User: The target is histidinol-phosphate aminotransferase 2 from Cupriavidus pinatubonensis.

Target sequence: MSVVDPSLIERIIRDDVRAMGAYHVPDSHGLVKLDAMENPYRLPPALRSELAARLGEVALNRYPVPSSEALRAKLKEVMQVPAGMEVLLGNGSDEIISMLALAAARPGAKVMAPVPGFVMYAMSAQFAGLEFVGVPLRADFTLDRGAMLAAMAEHQPAIVYLAYPNNPTGNLFDAADMEAIVRAAQGSVCRSLVVVDEAYQPFAQESWMSRLTDFGNLLVMRTVSKLGLAGIRLGYVAGDPQWLEQLDKVRPPYNVNVLTEATALFALEHVAVLDEQAAQLRAERSRVAEGMAAHGGVTVFPSAANFLLARVPDAAQTFDRLLARKVLIKNVSKMHPLLANCLRVTVSTPEENAQFLEAFAASLQD

Starting minibinder: MTKEEIEKEEKKDLKKLRKMVDKLIKQVYANDVDYEFMMAVLKMFYEIHKKYGPSPDYNLLASRLHNAFKDAY

The two are predicted to dock like this:
Amino acid sequence: MSVVDPSLIERIIRDDVRAMGAYHVPDSHGLVKLDAMENPYRLPPALRSELAARLGEVALNRYPVPSSEALRAKLKEVMQVPAGMEVLLGNGSDEIISMLALAAARPGAKVMAPVPGFVMYAMSAQFAGLEFVGVPLRADFTLDRGAMLAAMAEHQPAIVYLAYPNNPTGNLFDAADMEAIVRAAQGSVCRSLVVVDEAYQPFAQESWMSRLTDFGNLLVMRTVSKLGLAGIRLGYVAGDPQWLEQLDKVRPPYNVNVLTEATALFALEHVAVLDEQAAQLRAERSRVAEGMAAHGGVTVFPSAANFLLARVPDAAQTFDRLLARKVLIKNVSKMHPLLANCLRVTVSTPEENAQFLEAFAASLQD
Amino acid sequence: MTKEEIEKEEKKDLKKLRKMVDKLIKQVYANDVDYEFMMAVLKMFYEIHKKYGPSPDYNLLASRLHNAFKDAY
Repeated sequence: MSVVDPSLIERIIRDDVRAMGAYHVPDSHGLVKLDAMENPYRLPPALRSELAARLGEVALNRYPVPSSEALRAKLKEVMQVPAGMEVLLGNGSDEIISMLALAAARPGAKVMAPVPGFVMYAMSAQFAGLEFVGVPLRADFTLDRGAMLAAMAEHQPAIVYLAYPNNPTGNLFDAADMEAIVRAAQGSVCRSLVVVDEAYQPFAQESWMSRLTDFGNLLVMRTVSKLGLAGIRLGYVAGDPQWLEQLDKVRPPYNVNVLTEATALFALEHVAVLDEQAAQLRAERSRVAEGMAAHGGVTVFPSAANFLLARVPDAAQTFDRLLARKVLIKNVSKMHPLLANCLRVTVSTPEENAQFLEAFAASLQD
Repeated sequence: MTKEEIEKEEKKDLKKLRKMVDKLIKQVYANDVDYEFMMAVLKMFYEIHKKYGPSPDYNLLASRLHNAFKDAY
């Protein structure tokens, strides 16, 4: 028997909230989870013990240092941010995308990116009142320089996102095409801030970070999530202090909690371990790609990420059959017309990759 | 339009957006997001923002959709 008066709930809680169904995140218990581009590796046991001791010394009773100066300095050092450039932290890189949209949301402002791409570019723009302009990739998912330049001339975007490598396609765009877009956005075609999103950089081993000194309209955005630290919710954007001081005005104070800061500092002291784990995933990426490509009717697209995009004869059927065999991947086939019959699979440990490949082979049979 | 008529129009538009957001969230959890529908939902957010500005109702719907897509796409 509850002492709660239901009429008080009706009085206090908005009708539309009361009418909402409960938010149910699907239960994925017991599945081999290859759907969310997660890094499967943990810190080695010795480092986990050392981290635990380090975290025990954190002053939990105090707010974070507002500037996050120690963490920003360590990121600049370890990630080779050019001299004279700064970093600004987000509670995940999606917070940085949201801050950029908020800061640039003048009447009529637009955000542009290639499509299919990361859905958050469009979502964050539209929520903040900017129009989103998607420019189709070529059928092989390469960047269409001519289409990009034409759209930039027509729409005059405030922000252009270039994911490097791209999600969900996995590929790096041609560096000459990328440079042509950044240069065209300096005034000859449009005046845009270009944000290169390097969420998957550990697997690409390519970066625009060093180019920050070459282009006054360039920012580089990253996350630690794909280095095996998804759970601490840390992203950052690197660039000229003049840009970052404007973004800092819309950043929530204390947005990075003290345990996240301490964990990130510790992990950056041991980045070589994280790099070795990424190297194992790159090797497994090649093996999984070869295993998938061995089947007739399957096209595996090039990847510089920790996932693979493949086209299969019937994506909905293959997805269902994999799930019936307890393997969860991502069906992206309805996410854009260019992704017809495409599936995205995360590259994981050799054991999980073997389970996937076995189930994938079985799922392609009539 | 009077202030009262504008508020009625806003409520209607937000009620429609809520239904669209609920449907899109179901597609996310079914791993079956339809691009044309997703873009229609995002356009509705843009049109409502342009016409009325953000509101508590608007912000709740944006937060729900953001959370459903978080880290998965």

Model: Every structure and binding verdict here comes from computation, not from experiment.

User: What does p.Tyr29Phe + p.Asp57Ser do to the binder?

Model: Predicted binding is improved, and this mutant becomes the parent. In helix 1, Phe29 rests against target Tyr23, Val25 and Pro26, as tyrosine does. In helix 3, Asp57 forms a salt bridge with target Arg14 but sits near the negative Asp16, whereas Ser57 hydrogen-bonds to both. Relief of repulsion is plausible, though the pair isolates neither substitution.

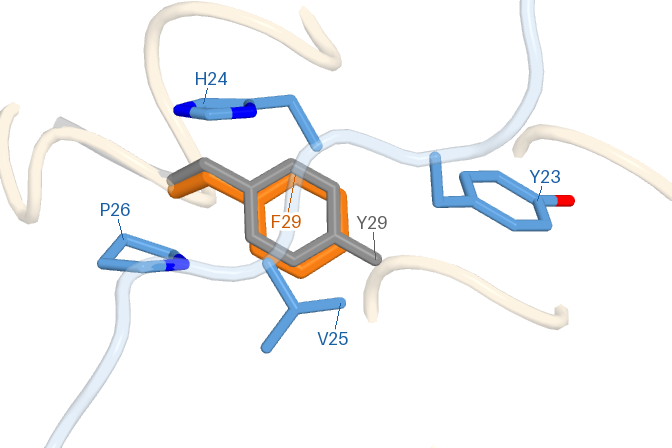
p.Tyr29Phe, with the old side chain gray, the new one orange, and target Tyr23 through Pro26 blue. Throughout, dashed lines are the polar contacts of just the one model drawn; the description keeps to bonds found in a majority of the models.

User: How does p.Phe29Trp + p.Ala72Gln fare?

Model: It ranks about level, so the parent stays. Trp29 additionally reaches target His24, and the backbone of Gln72, in the binder's tail, bonds to target Arg344 as well as Lys330. The extra contacts bring no evident benefit.

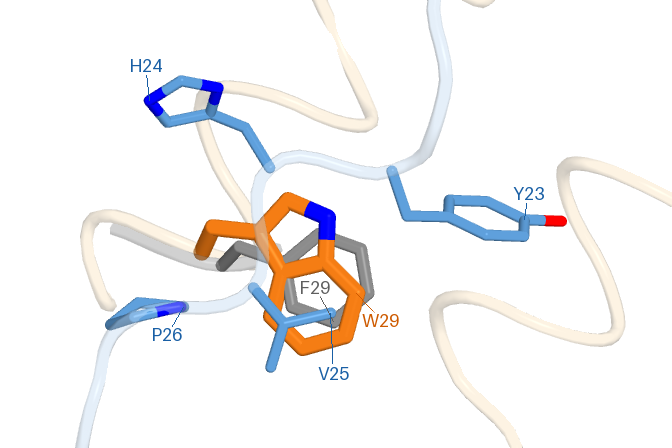
p.Phe29Trp beside target Tyr23 through Pro26.

User: And p.Phe45Thr?

Model: This mutant ranks lower and is dropped. Phe45, in helix 2, lies against target Phe127, while threonine meets Gln126 instead. The loss of ring-to-ring packing probably outweighs the hydrogen bonds that binder His66 gains.

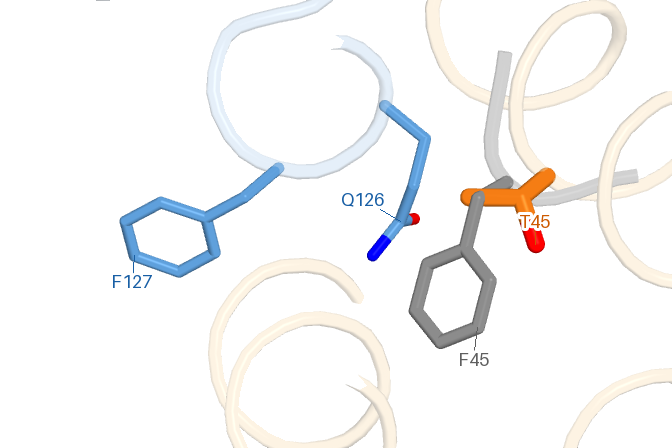
p.Phe45Thr with target Gln126 and Phe127.

User: What about p.Phe29Tyr + p.Ala62Gln?

Model: Predicted binding is reduced, so neither is kept. Tyr29 retains the same partners, and Gln62 in helix 3 still touches target Phe127, but the binder's tail loses backbone hydrogen bonds to target Lys330 and Arg344. A longer, polar side chain may suit Phe127 less well than alanine.

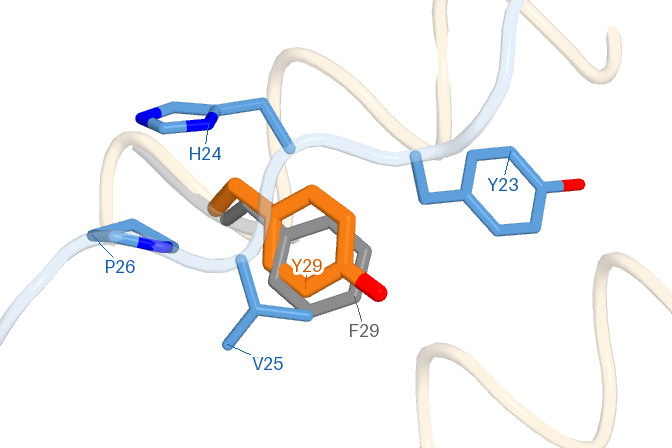
p.Phe29Tyr beside target Tyr23 through Pro26.

User: What happens with p.Asn31Tyr + p.Tyr35Thr?

Model: It ranks far lower and is discarded. In the parent, loop residue Asn31 hydrogen-bonds to the backbone of target Ile329 and Asn331, while Tyr35 in helix 2 lies along target Met335, His336 and Pro337. The mutant cannot be placed reliably, so its contacts are unknown. Crowding at 31, lost ring packing at 35, or both could be responsible.

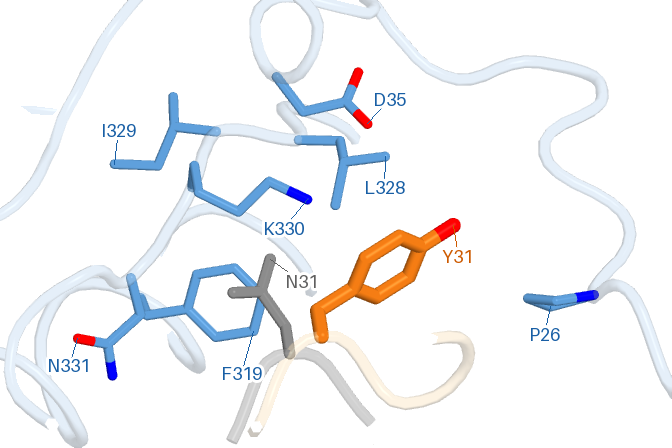
p.Asn31Tyr among target residues including Phe319, Ile329, Lys330 and Asn331.

User: And p.Tyr46Ser?

Model: Predicted binding is reduced, and the parent stands. From helix 2, Tyr46 spans target Gln126, Gly129, Leu130 and Glu131. Serine only grazes Gln126 and seems too short to cover this patch. Neighboring binder Phe45 also loses target Phe127.

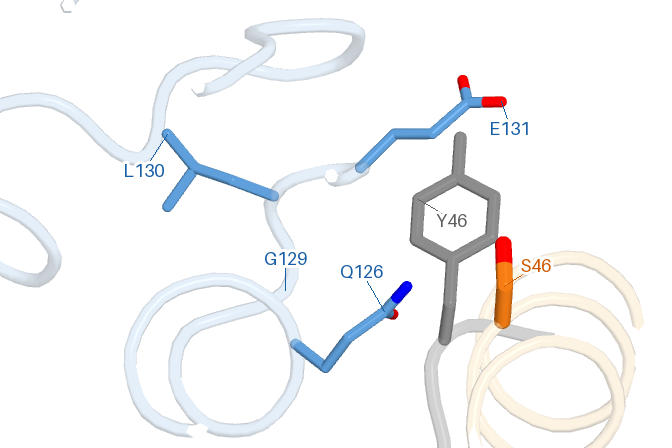
p.Tyr46Ser with target Gln126, Gly129, Leu130 and Glu131.

User: How does p.Asp32Glu + p.His49Ile compare?

Model: It ranks far lower, so both are dropped. Loop residue Asp32 forms a salt bridge with target Lys334, which Glu32 hardly contacts despite having the same charge. In helix 2, Ile49 still meets target Gly129 but cannot make histidine's hydrogen bond to the Ala128 backbone. Binder Asn31, Ser57 and Tyr58 lose hydrogen bonds too, and either substitution could be the cause.

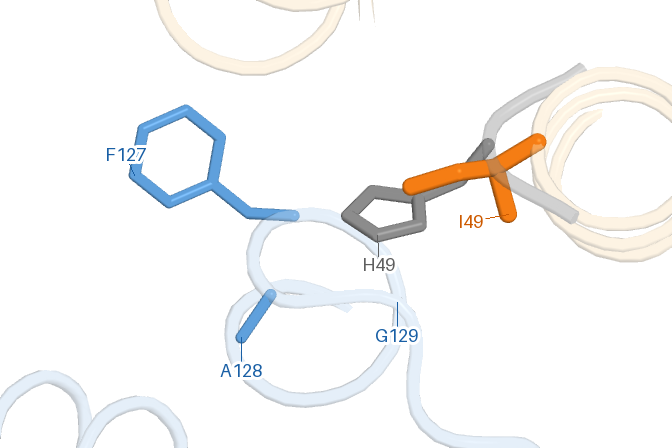
p.His49Ile with target Phe127, Ala128 and Gly129.

User: What about p.Leu65Ala + p.Ala68Val?

Model: This pair ranks lower and is not kept. In helix 3, trimming Leu65 gives up most of its contact with target Phe127, while Val68 sits more fully against target Tyr23 than alanine does. The gain apparently fails to offset the loss.

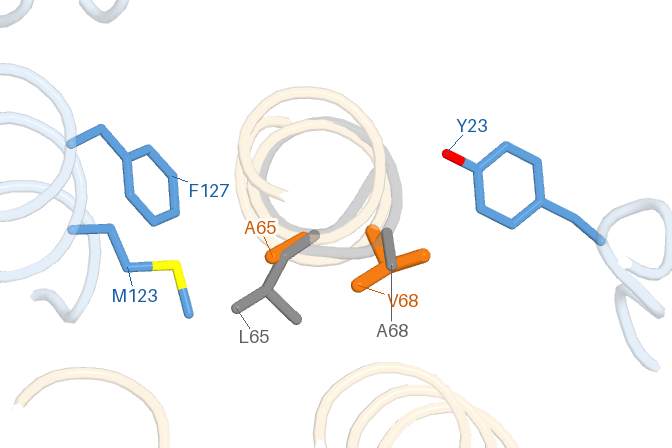
p.Leu65Ala + p.Ala68Val with target Tyr23, Met123 and Phe127.

User: And p.Met39Arg?

Model: Predicted binding is greatly reduced, so methionine stays. Met39 in helix 2 only brushes target Phe132, and arginine finds no lasting partner. Binder Asn31 loses its bond to target Asn331, and binder Tyr35 leaves target Pro337. The charged side chain may unsettle that region, but the contacts do not explain so large a drop.

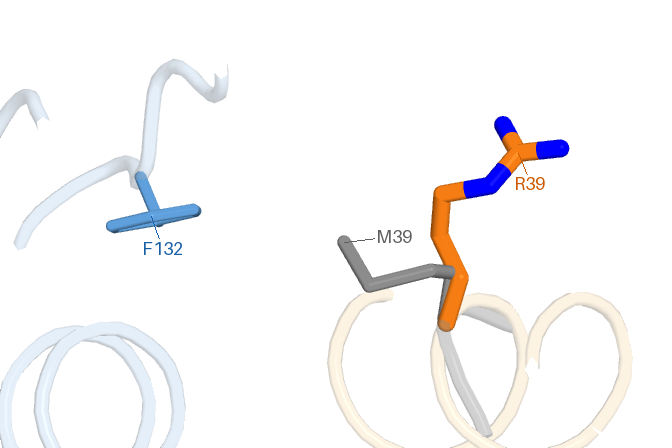
p.Met39Arg near target Phe132.

User: What does p.Phe69Leu do?

Model: It ranks lower and is set aside. Phe69 in helix 3 covers target Val119 and Met123, while leucine keeps only Met123. Being hydrophobic seems insufficient without the ring's reach.

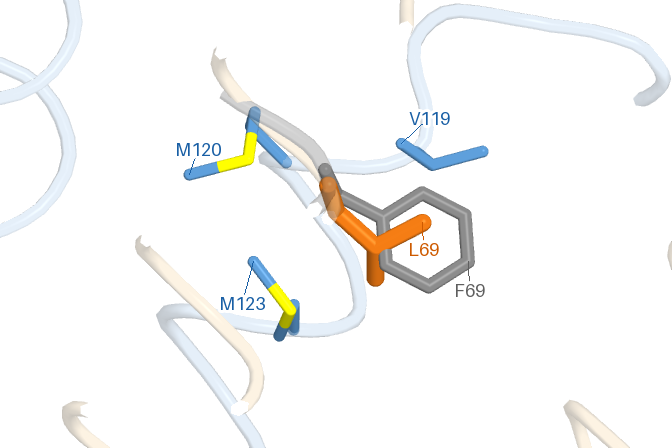
p.Phe69Leu with target Val119, Met120 and Met123.

User: How about p.Ala62Val + p.Leu65Gln?

Model: The mutant ranks far lower and is discarded. Both parent residues face target Phe127 from helix 3, but no dependable arrangement emerges for the mutant. A branched side chain may crowd that ring, or an amide may spoil its nonpolar surroundings.

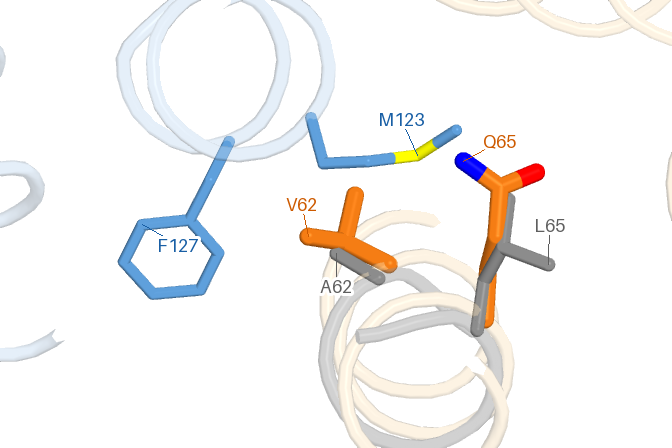
p.Ala62Val + p.Leu65Gln with target Met123 and Phe127.

User: And p.Asp71Gly?

Model: It ranks higher and becomes the parent. In the tail, Asp71 forms a salt bridge with target Arg233 but lies near target Asp94. Glycine gives up both, only skimming target Ala36, and the tail loses backbone bonds to target Lys330 and Arg344. Removing repulsion, or freeing the backbone, may more than repay those losses.

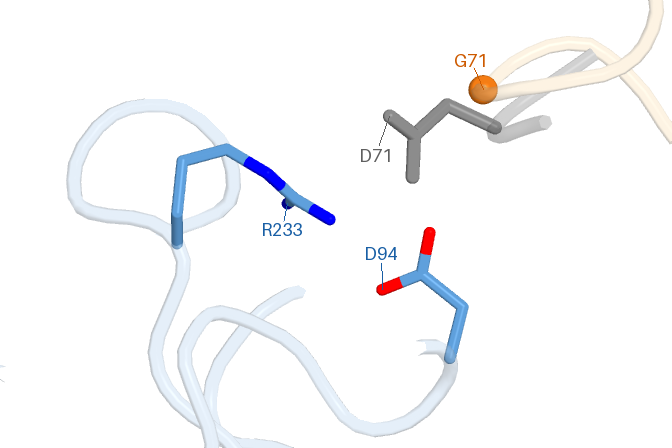
p.Asp71Gly with target Asp94 and Arg233.

User: What happens with p.Lys43Asn?

Model: Predicted binding is improved, making this the new parent. Lys43 in helix 2 scarcely meets target Gln126, whereas Asn43 hydrogen-bonds to it, as the backbone of binder Leu42 now does. The short amide probably matches this polar partner better.

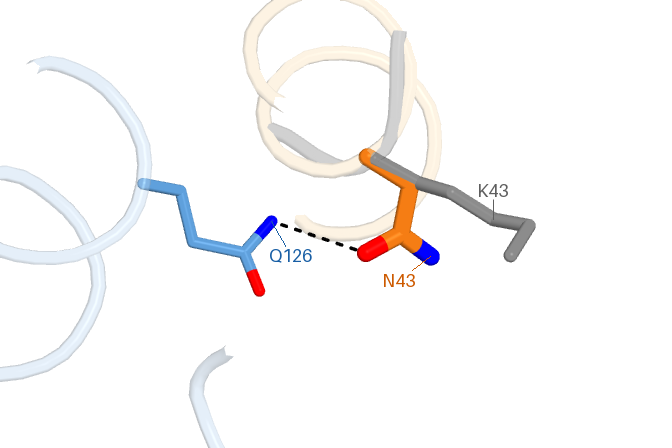
p.Lys43Asn with target Gln126.

User: What about p.Phe29Tyr + p.Met44Leu?

Model: Predicted binding is essentially unchanged, and neither is kept. Tyr29 adds target His24, while binder Ile25 loses target Tyr23 and binder Ser57 loses its bond to target Arg14. Position 44 in helix 2 has no persistent target contact either way.

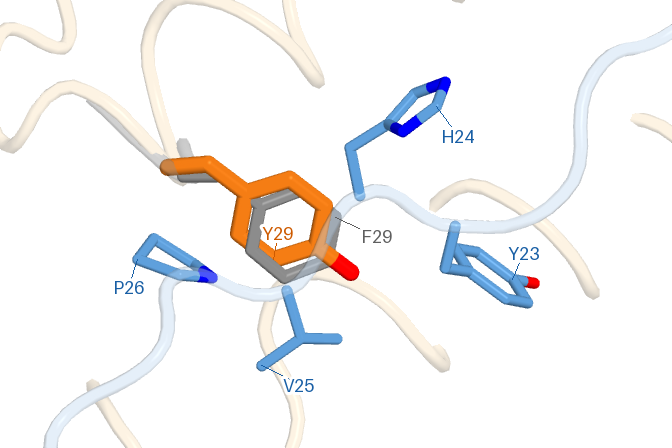
p.Phe29Tyr beside target Tyr23 through Pro26.

User: And p.Phe29Tyr alone?

Model: It ranks about the same, so Phe29 stays. Contact with target His24 again appears as binder Ile25 leaves target Tyr23. The hydroxyl seems unimportant, which suggests that Ser57 drives the gain in the first mutant.

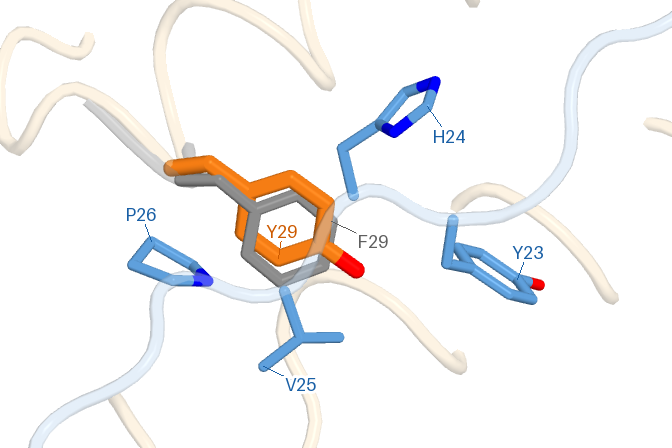
p.Phe29Tyr with target Tyr23 through Pro26.

User: And p.Met44Leu alone?

Model: Predicted binding is about unchanged, and the parent stands. Neither side chain consistently engages the target, which probably explains the tolerance.

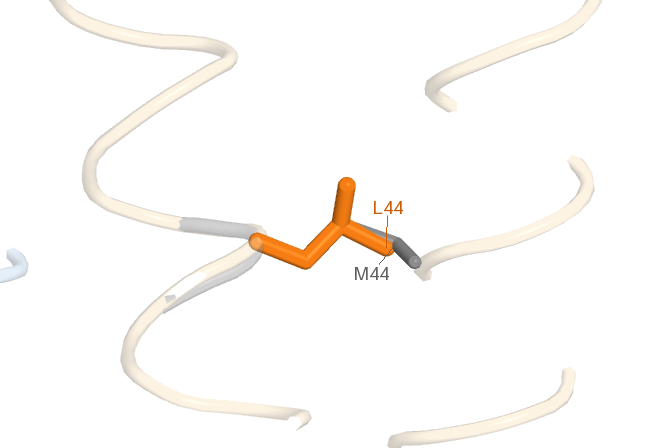
p.Met44Leu, with no target residue near enough to draw.

User: How does p.Phe29Tyr + p.Asn59Asp fare?

Model: It ranks roughly level and is not adopted. Position 59 in helix 3 has no regular target partner as either residue. Tyr29 picks up target His24, while binder Ile25 and Ser57 lose target Tyr23 and Arg14, respectively.

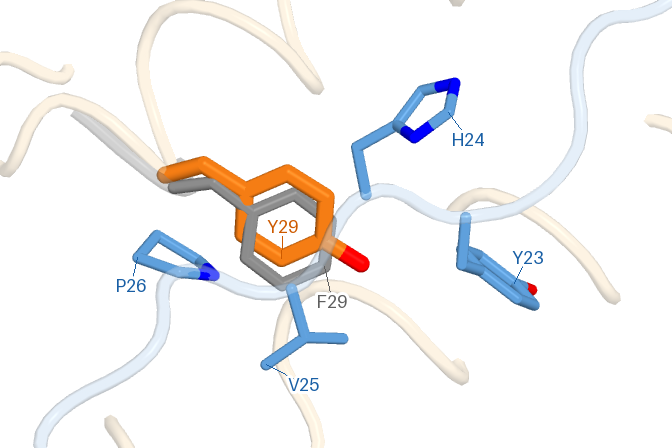
p.Phe29Tyr next to target Tyr23 through Pro26.

User: Which design is best overall, and what does this target want?

Model: The best is p.Tyr29Phe + p.Lys43Asn + p.Asp57Ser + p.Asp71Gly, which ranks far higher than the start and has a confidently predicted interface.

Final sequence: MTKEEIEKEEKKDLKKLRKMVDKLIKQVFANDVDYEFMMAVLNMFYEIHKKYGPSPSYNLLASRLHNAFKGAY

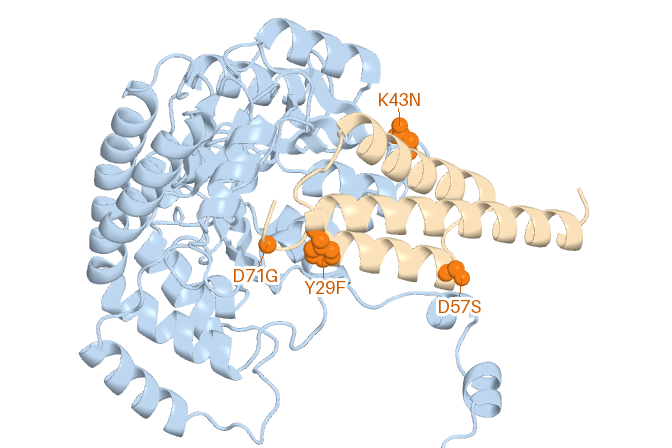
The final complex, with the target pale blue, the binder pale orange and substituted side chains as orange spheres.

The predictions favor nonpolar packing around target Phe127, supplied by binder Phe45, a small Ala62 and Leu65. They also favor large rings at binder 46, across target Gly129 to Glu131, and at 69, over target Val119 and Met123. Binder Asn31, Asp32 and Tyr35 hold the target's stretch from Ile329 to Pro337, and binder His49 bonds to the target's Ala128 backbone. These four look worth keeping, although their substitutions come only in pairs.

Where the target places opposite charges together, neutral residues are preferred to aspartate, with serine at binder 57 and glycine at 71. A short amide at 43 suits target Gln126. Position 29 appears to accept phenylalanine, tyrosine or tryptophan, and 44 accepts leucine. The predictions disfavor shrinking the packing side chains, putting polar groups in the nonpolar cluster around target Phe127, and placing arginine at binder 39.